Student: Which surface of the target, a Roadblock/LC7 domain-containing protein from Trinickia violacea, does this 80-residue minibinder cover?

The target sequence is MANVDNQSEPLLTLAEYLELSLDEGGLVILARTSEQSFTVYIGDMMDSLGDMRTRGNIAAATALAILEQTSPGWNQIVVGGQTYRFMRTYAQLEEIPATVFTPI

The starting binder is QLRLRFRADDDGGVVKLKKSVDDFEYWLAELLKEYPVSDEVRDLVSSFINQAKASDDPEVIFENLVKAMSIVRRIRKENQ

Here is the predicted structure of the unmutated complex.
Amino acid sequence: MANVDNQSEPLLTLAEYLELSLDEGGLVILARTSEQSFTVYIGDMMDSLGDMRTRGNIAAATALAILEQTSPGWNQIVVGGQTYRFMRTYAQLEEIPATVFTPI
Amino acid sequence: QLRLRFRADDDGGVVKLKKSVDDFEYWLAELLKEYPVSDEVRDLVSSFINQAKASDDPEVIFENLVKAMSIVRRIRKENQ
Repeated sequence: MANVDNQSEPLLTLAEYLELSLDEGGLVILARTSEQSFTVYIGDMMDSLGDMRTRGNIAAATALAILEQTSPGWNQIVVGGQTYRFMRTYAQLEEIPATVFTPI
Repeated sequence: QLRLRFRADDDGGVVKLKKSVDDFEYWLAELLKEYPVSDEVRDLVSSFINQAKASDDPEVIFENLVKAMSIVRRIRKENQ
């Protein structure tokens, strides 16, 4: 078996945002906006990444688990019976550290 | 309006990003065995990948990689 289907709640949460970004033609941005939460944005892939939209807030523990369960760079994971391929990169949103997930 | 800037997270971050471009390129080559595309589309994607490979600036690398990836996303969606 090439990949094990992940039942991890953090990865299921990531998968939901990856699906949303695929539907909207964008990419997923996670930035820690308080001690207790990360804000999730969907950014535009093609237009200089300038049109970002807030899509939710997730608990810091969930976001940190996502970061722990994914790798910088190219990722291929199976979650909820679906294969997700994405690039994880480091960025800054204004002056806040951010992680960007770009699915294909 | 919020500004997003792609950066290496340490001195080795560019190396890791370049490896990611190579991994994407490898996966793409396997995908294209199943989904032939026009020469025009193939050349365009290859051009972005080559520009990403040629740079050491993380923002330039990522910008070109994202452009290549967006084309592939469209191809995959159109061939579902």

Tutor: It covers a largely hydrophobic sheet face and neighboring loops. The binder's first strand pairs with target residues Y90 to E94, while its first and third helices lie over target W74, M87, M45 and I104. All structures and binding outcomes here are computed, not measured.

Student: Might the candidate with L2→R, R7→Y, D9→N and F62→Y bind more poorly?

Tutor: No; predicted binding is similar, so the parent sequence stays. Binder position 2 gives up packing on target Y41, M52 and L93, and positions 7 and 9 leave target Y90. A new hydrogen bond from binder Y62 to target T102 may compensate.

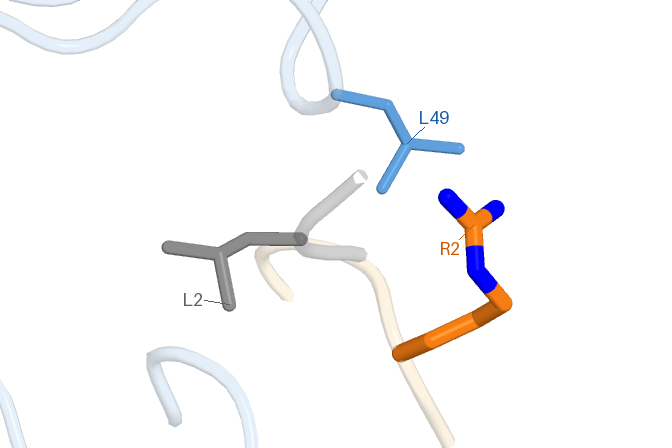
L2→R near target L49, with the old binder laid onto the new pose, the old side chain gray, the new one orange and target residues blue. In every panel, a dashed line is a polar contact in that particular model; the text follows the consensus of the predictions, so the two can differ.

Student: Consider R3→L with L65→F. Do they raise, lower or preserve binding?

Tutor: They are predicted to preserve it, and neither is kept. Binder position 3 bonds to target E94 through its backbone, which leucine does too, while adding contact with target L49. In the third helix, F65 rests on target M87 as leucine does.

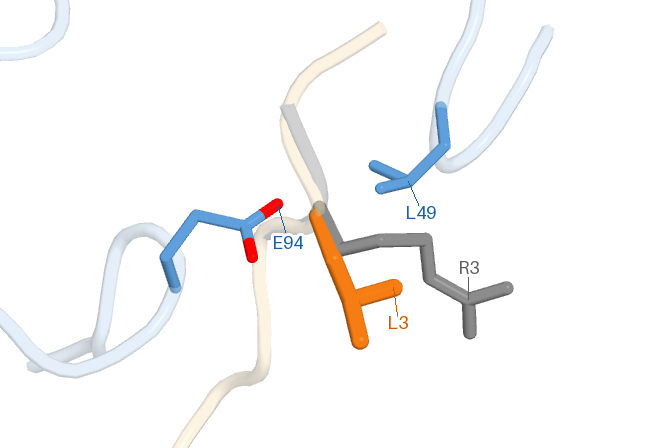
R3→L beside target L49 and E94.

Student: Where does L65→F with R73→D land relative to the parent sequence?

Tutor: Far below it in the predictions. The binder's R73 hydrogen-bonds to the target backbone at S21, G26 and P103 and packs against L22, M45 and I104. Short, acidic aspartate keeps none of this. Since L65→F was tolerated before, R73→D is the likely cause.

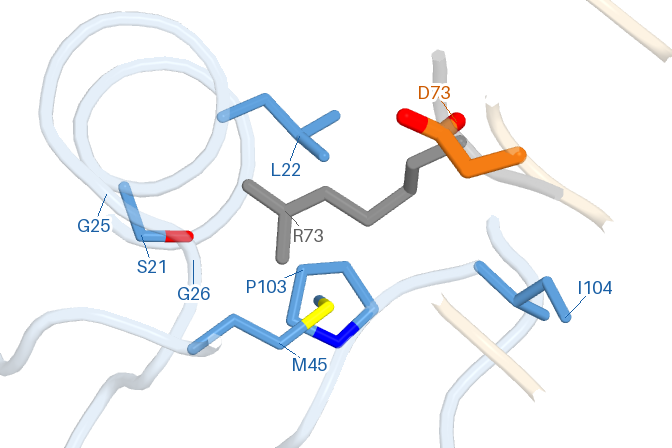
R73→D amid target S21, L22, G26, M45, P103 and I104.

Student: Evaluate R3→V, R5→N, R7→I and D9→V: better, worse or equivalent?

Tutor: A worse binder, as modelled. Binder positions 3 and 5 keep their backbone bonds, but I7 loses the one to target Y90. Tyrosine lost it too without a net penalty, so the contacts don't settle the cause.

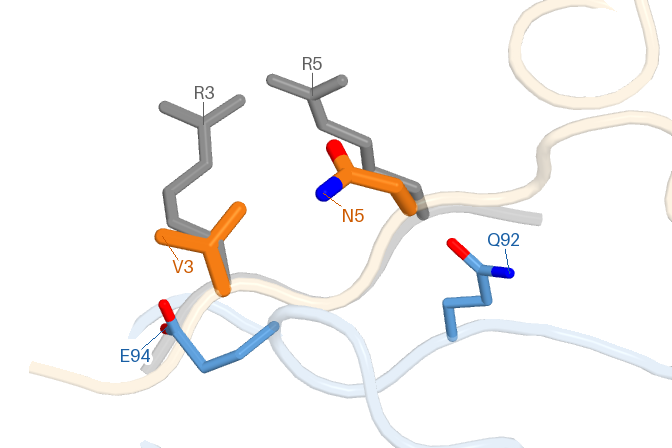
R3→V and R5→N along target Q92 and E94.

Student: Might R7→F with R73→I be expected to bind more poorly?

Tutor: Yes, much poorer binding is expected. Binder I73 packs on target M45, P103 and I104, but its side chain cannot donate hydrogen bonds, suggesting that hydrophobic contact cannot replace arginine here. Binder F7 also loses the backbone bond to target Y90.

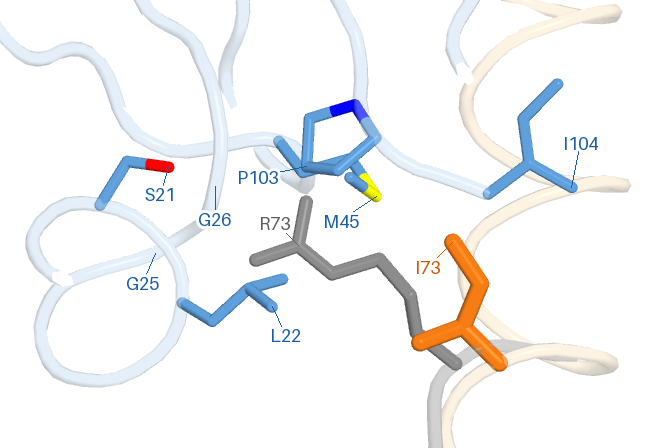
R73→I among target S21, G26, M45, P103 and I104.

Student: What do W27→Y and L65→W do to binding?

Tutor: They preserve it in the model, and the parent sequence stands. In the binder's first helix, Y27 covers target W74, R85 and I104 just as tryptophan does. Binder W65 keeps target M87 and reaches T102, with no evident benefit.

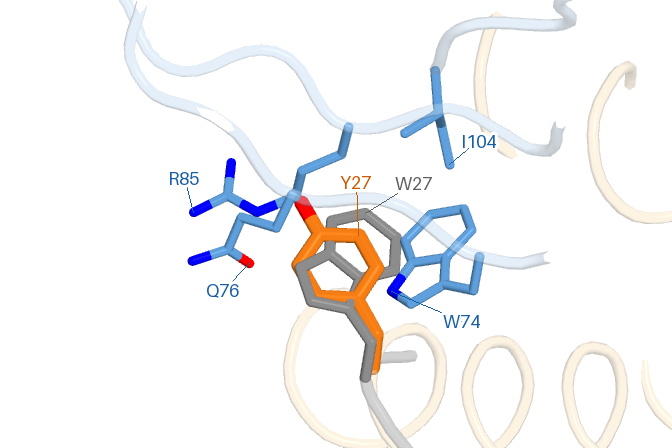
W27→Y facing target W74, R85 and I104.

Student: Where does the candidate with R5→W, F62→Y, V66→N and R76→I land?

Tutor: On par by prediction, so it is set aside. Binder W5 keeps the strand pairing, and Y62 gains a bond to target Y90's backbone. N66 loosens from target M45, while I76 drops both a bond to target I104 and a possible repulsion with target R85. These effects may cancel.

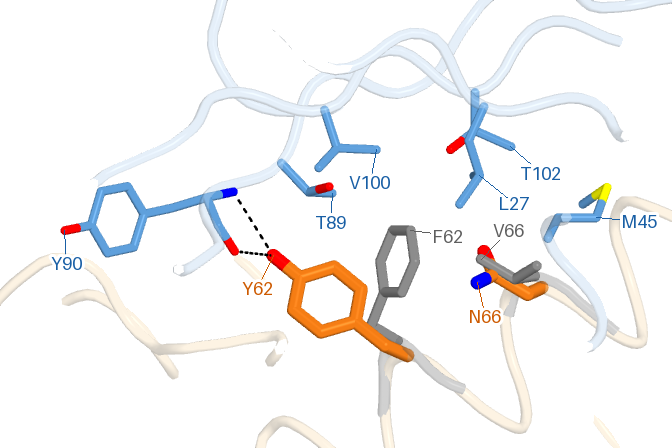
F62→Y and V66→N near target M45, T89, Y90 and T102.

Student: Is L4→K with D23→E better, worse or equivalent?

Tutor: Worse, by computation. The binder's strand residue L4 nestles among target I29, A91, L93 and V100. Lysine keeps only L93 of these, and nearby backbone bonds disappear, plausibly because a charge suits this greasy patch poorly. Binder E23 still meets target W74.

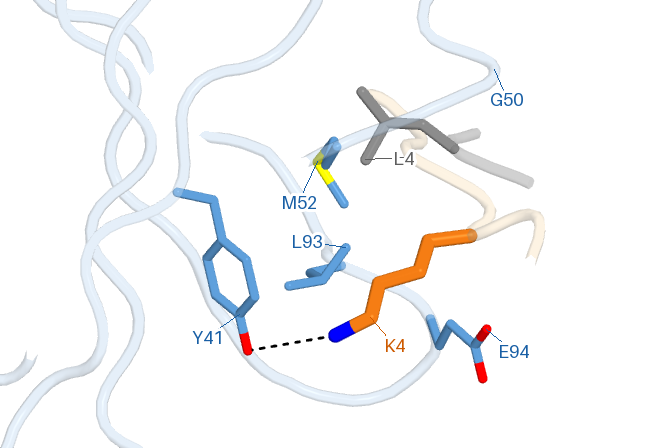
L4→K near target M52 and L93, with the old binder laid onto the new pose.

Student: Might L2→Y, R7→W, L17→N and S70→V weaken binding?

Tutor: Yes, greatly, the model says. Binder W7 and V70 gain contacts, but Y2 loses target Y41, and the first helix loses contact with target M87, R85 and I104. Polar N17 might unsettle that helix, though no substitution is isolated.

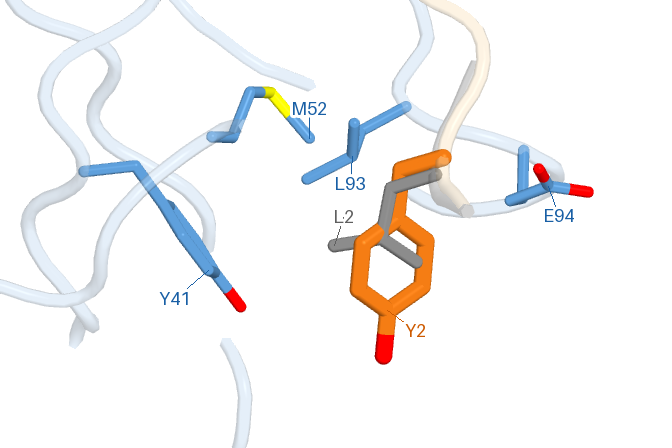
L2→Y beside target Y41, M52, L93 and E94.

Student: Consider W27→V with F62→H. Is binding raised, lowered or preserved?

Tutor: Raised, in the prediction, and this becomes the parent sequence. Binder H62 adds a hydrogen bond to target T89. The smaller V27 touches only target W74, while binder F24 and L31 now reach target M87 and R85. The helix may settle better, but either substitution could be responsible.

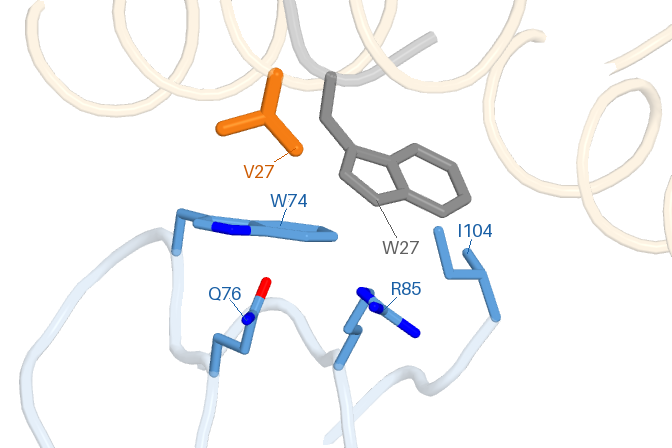
W27→V near target W74, R85 and I104.

Student: Where does R5→K with V66→I land against this parent sequence?

Tutor: Above it, as computed, so both carry forward. Binder K5 keeps the backbone bond to target Q92, and I66 stays on target M45. Isoleucine's extra carbon may fill space better, but the contacts show no clear reason.

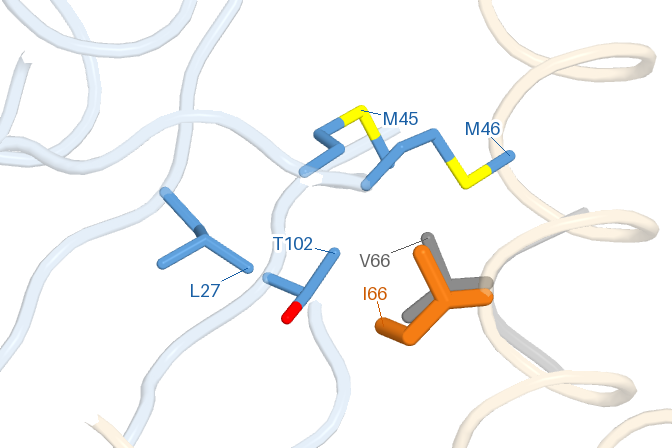
V66→I near target L27, M45 and T102.

Student: How would you evaluate L2→K, K5→D, R7→L and R73→H?

Tutor: As a far worse predicted binder. The strand pairing survives, but binder H73 makes none of arginine's hydrogen bonds to the target backbone, probably for lack of reach. That echoes aspartate and isoleucine, although the other substitutions may contribute.

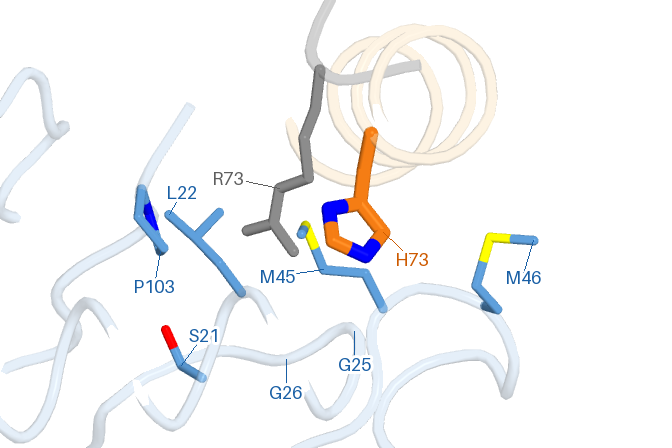
R73→H among target L22, G26, M45 and P103.

Student: Might D9→F, F24→A, V37→A and H62→M bind more poorly?

Tutor: No; this candidate should bind better in the model, and it becomes the parent sequence. In the binder's loop, D9 only grazes the target, whereas F9 packs on target P72 and T89. Binder A24 keeps target W74, L28 gains target I104, and A37 stays off the interface. M62 packs on target T89 without histidine's bond, so that bond seems dispensable. The credit cannot be divided.

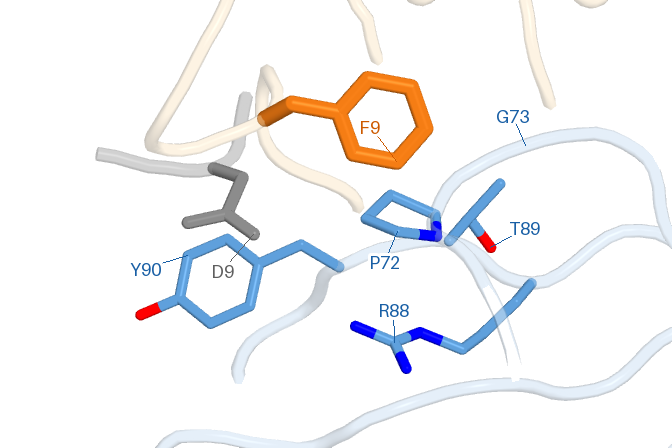
D9→F beside target P72, T89 and Y90.

Student: Do D23→E and S70→A raise, lower or preserve binding?

Tutor: Predicted binding is preserved, and neither is kept. The binder's positions 23 and 70 still touch target W74 and M45, respectively. This tolerance of D23→E points to L4→K as the earlier problem.

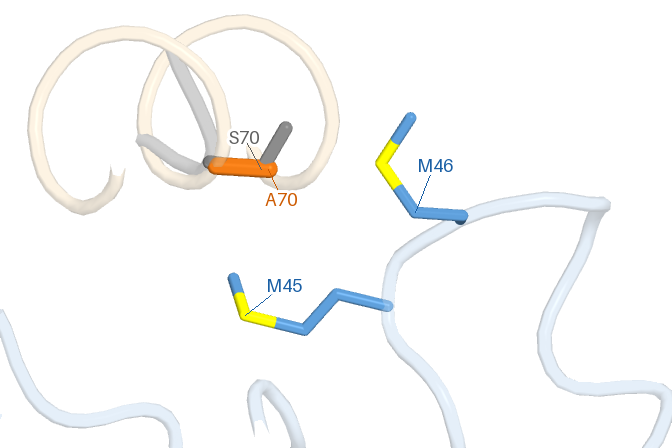
S70→A next to target M45 and M46.

Student: Where does L17→I, L31→K, L65→Q and R74→K land?

Tutor: Below the parent sequence, by prediction. Binder K74 loses target M46, and I17 makes no lasting contact. K31 and Q65 put polar groups by target I104 and M87, which may be costly, though the cause is uncertain.

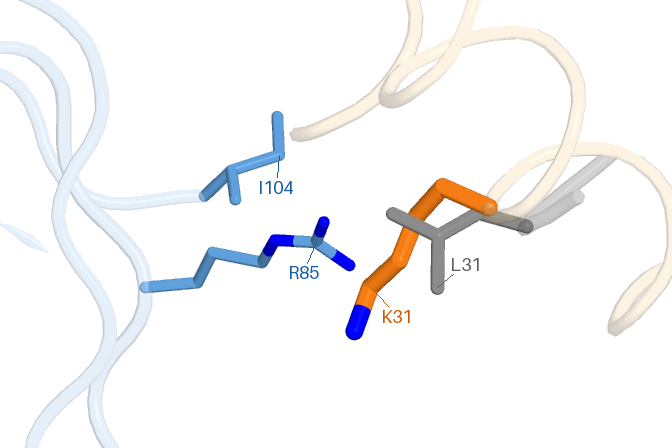
L31→K near target R85 and I104.

Student: Evaluate F6→L, A8→F, L31→R and L65→P.

Tutor: A much worse binder is predicted. Binder L6 leaves target T89 and V100 for M45, F8 finds no partner, and F9 loses its packing. R31 bonds to target I104 but brings positive charge near target R85. Proline may also distort the third helix.

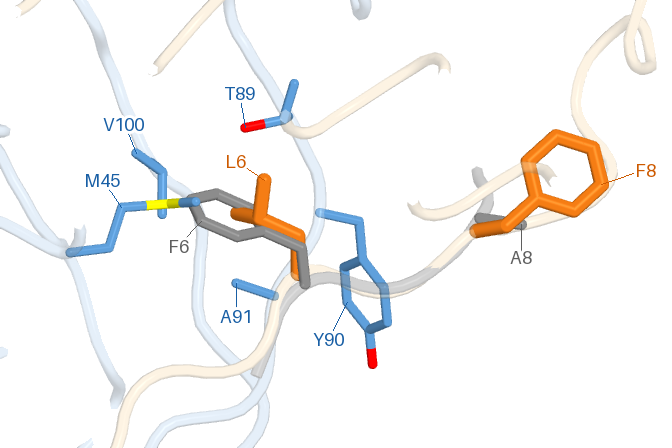
F6→L and A8→F near target M45, T89, Y90 and V100.

Student: Might R3→Q with L28→F be expected to bind more poorly?

Tutor: No; binding should be similar in the model, and the parent sequence remains. Binder Q3 keeps the backbone bonds to target E94. F28 adds contact with target W74, but binder D23 loses it.

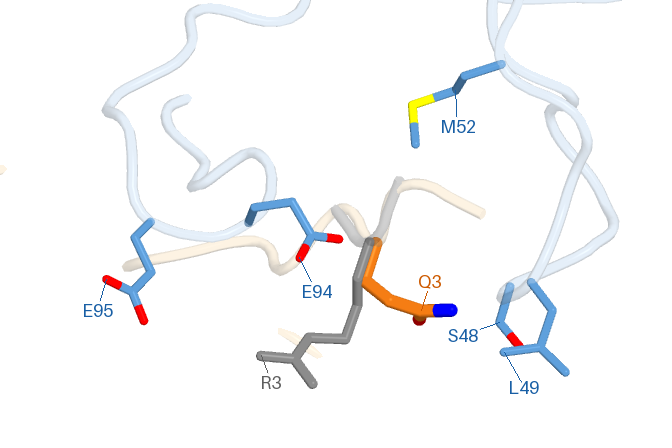
R3→Q near target L49 and E94.

Student: Consider L4→T with L31→F. What happens to binding?

Tutor: It is predicted to fall sharply. Small, polar T4 leaves the target's hydrophobic patch, the binder shifts, and its R3 loses the bonds to target E94. Binder F31 only brushes target I104. Together with the lysine result, this suggests L4 anchors the strand.

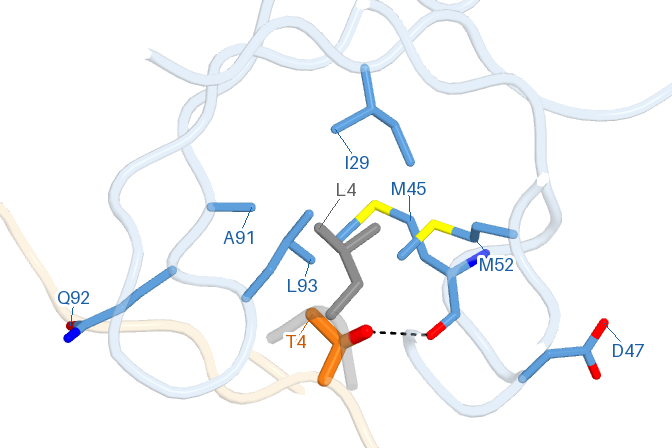
L4→T near target I29, M45, A91 and L93.

Student: Which design is best overall?

Tutor: The one carrying R5→K, D9→F, F24→A, W27→V, V37→A, F62→M and V66→I. It is predicted to bind far better than the start, with a confidently modelled interface.

Its sequence is QLRLKFRAFDDGGVVKLKKSVDDAEYVLAELLKEYPASDEVRDLVSSFINQAKASDDPEVIMENLIKAMSIVRRIRKENQ

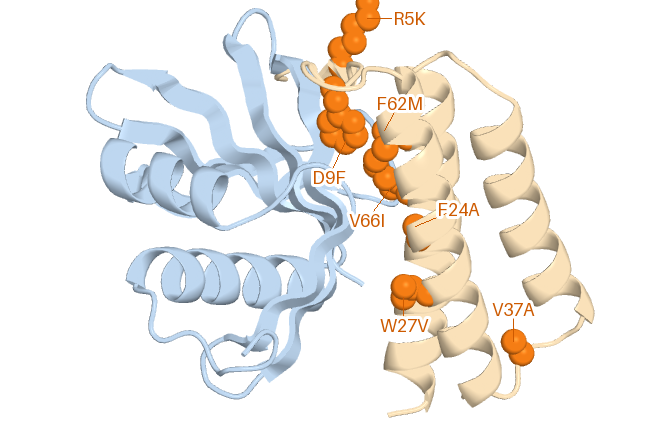
The whole final complex, with the target pale blue, the binder pale orange and side chains that differ from the start as orange spheres.

Student: What does this target want from a binder?

Tutor: The predictions favor a strand paired with target Y90, Q92 and E94, with leucine at binder position 4 and probably phenylalanine at 6 covering the hydrophobic sheet. They favor arginine at binder 73, long enough to hydrogen-bond to the target backbone. Binder positions 3 and 5 bond through their backbones and tolerate varied side chains.

The best design also has an aromatic at 9 against target P72 and T89, small residues at 24 and 27 against target W74, and hydrophobic ones at 62 and 66 against target T89 and M45, though each arrived alongside other substitutions. The predictions argue against polar residues at binder 4 and against replacing R73, and more tentatively against positive charge at 31 or proline at 65.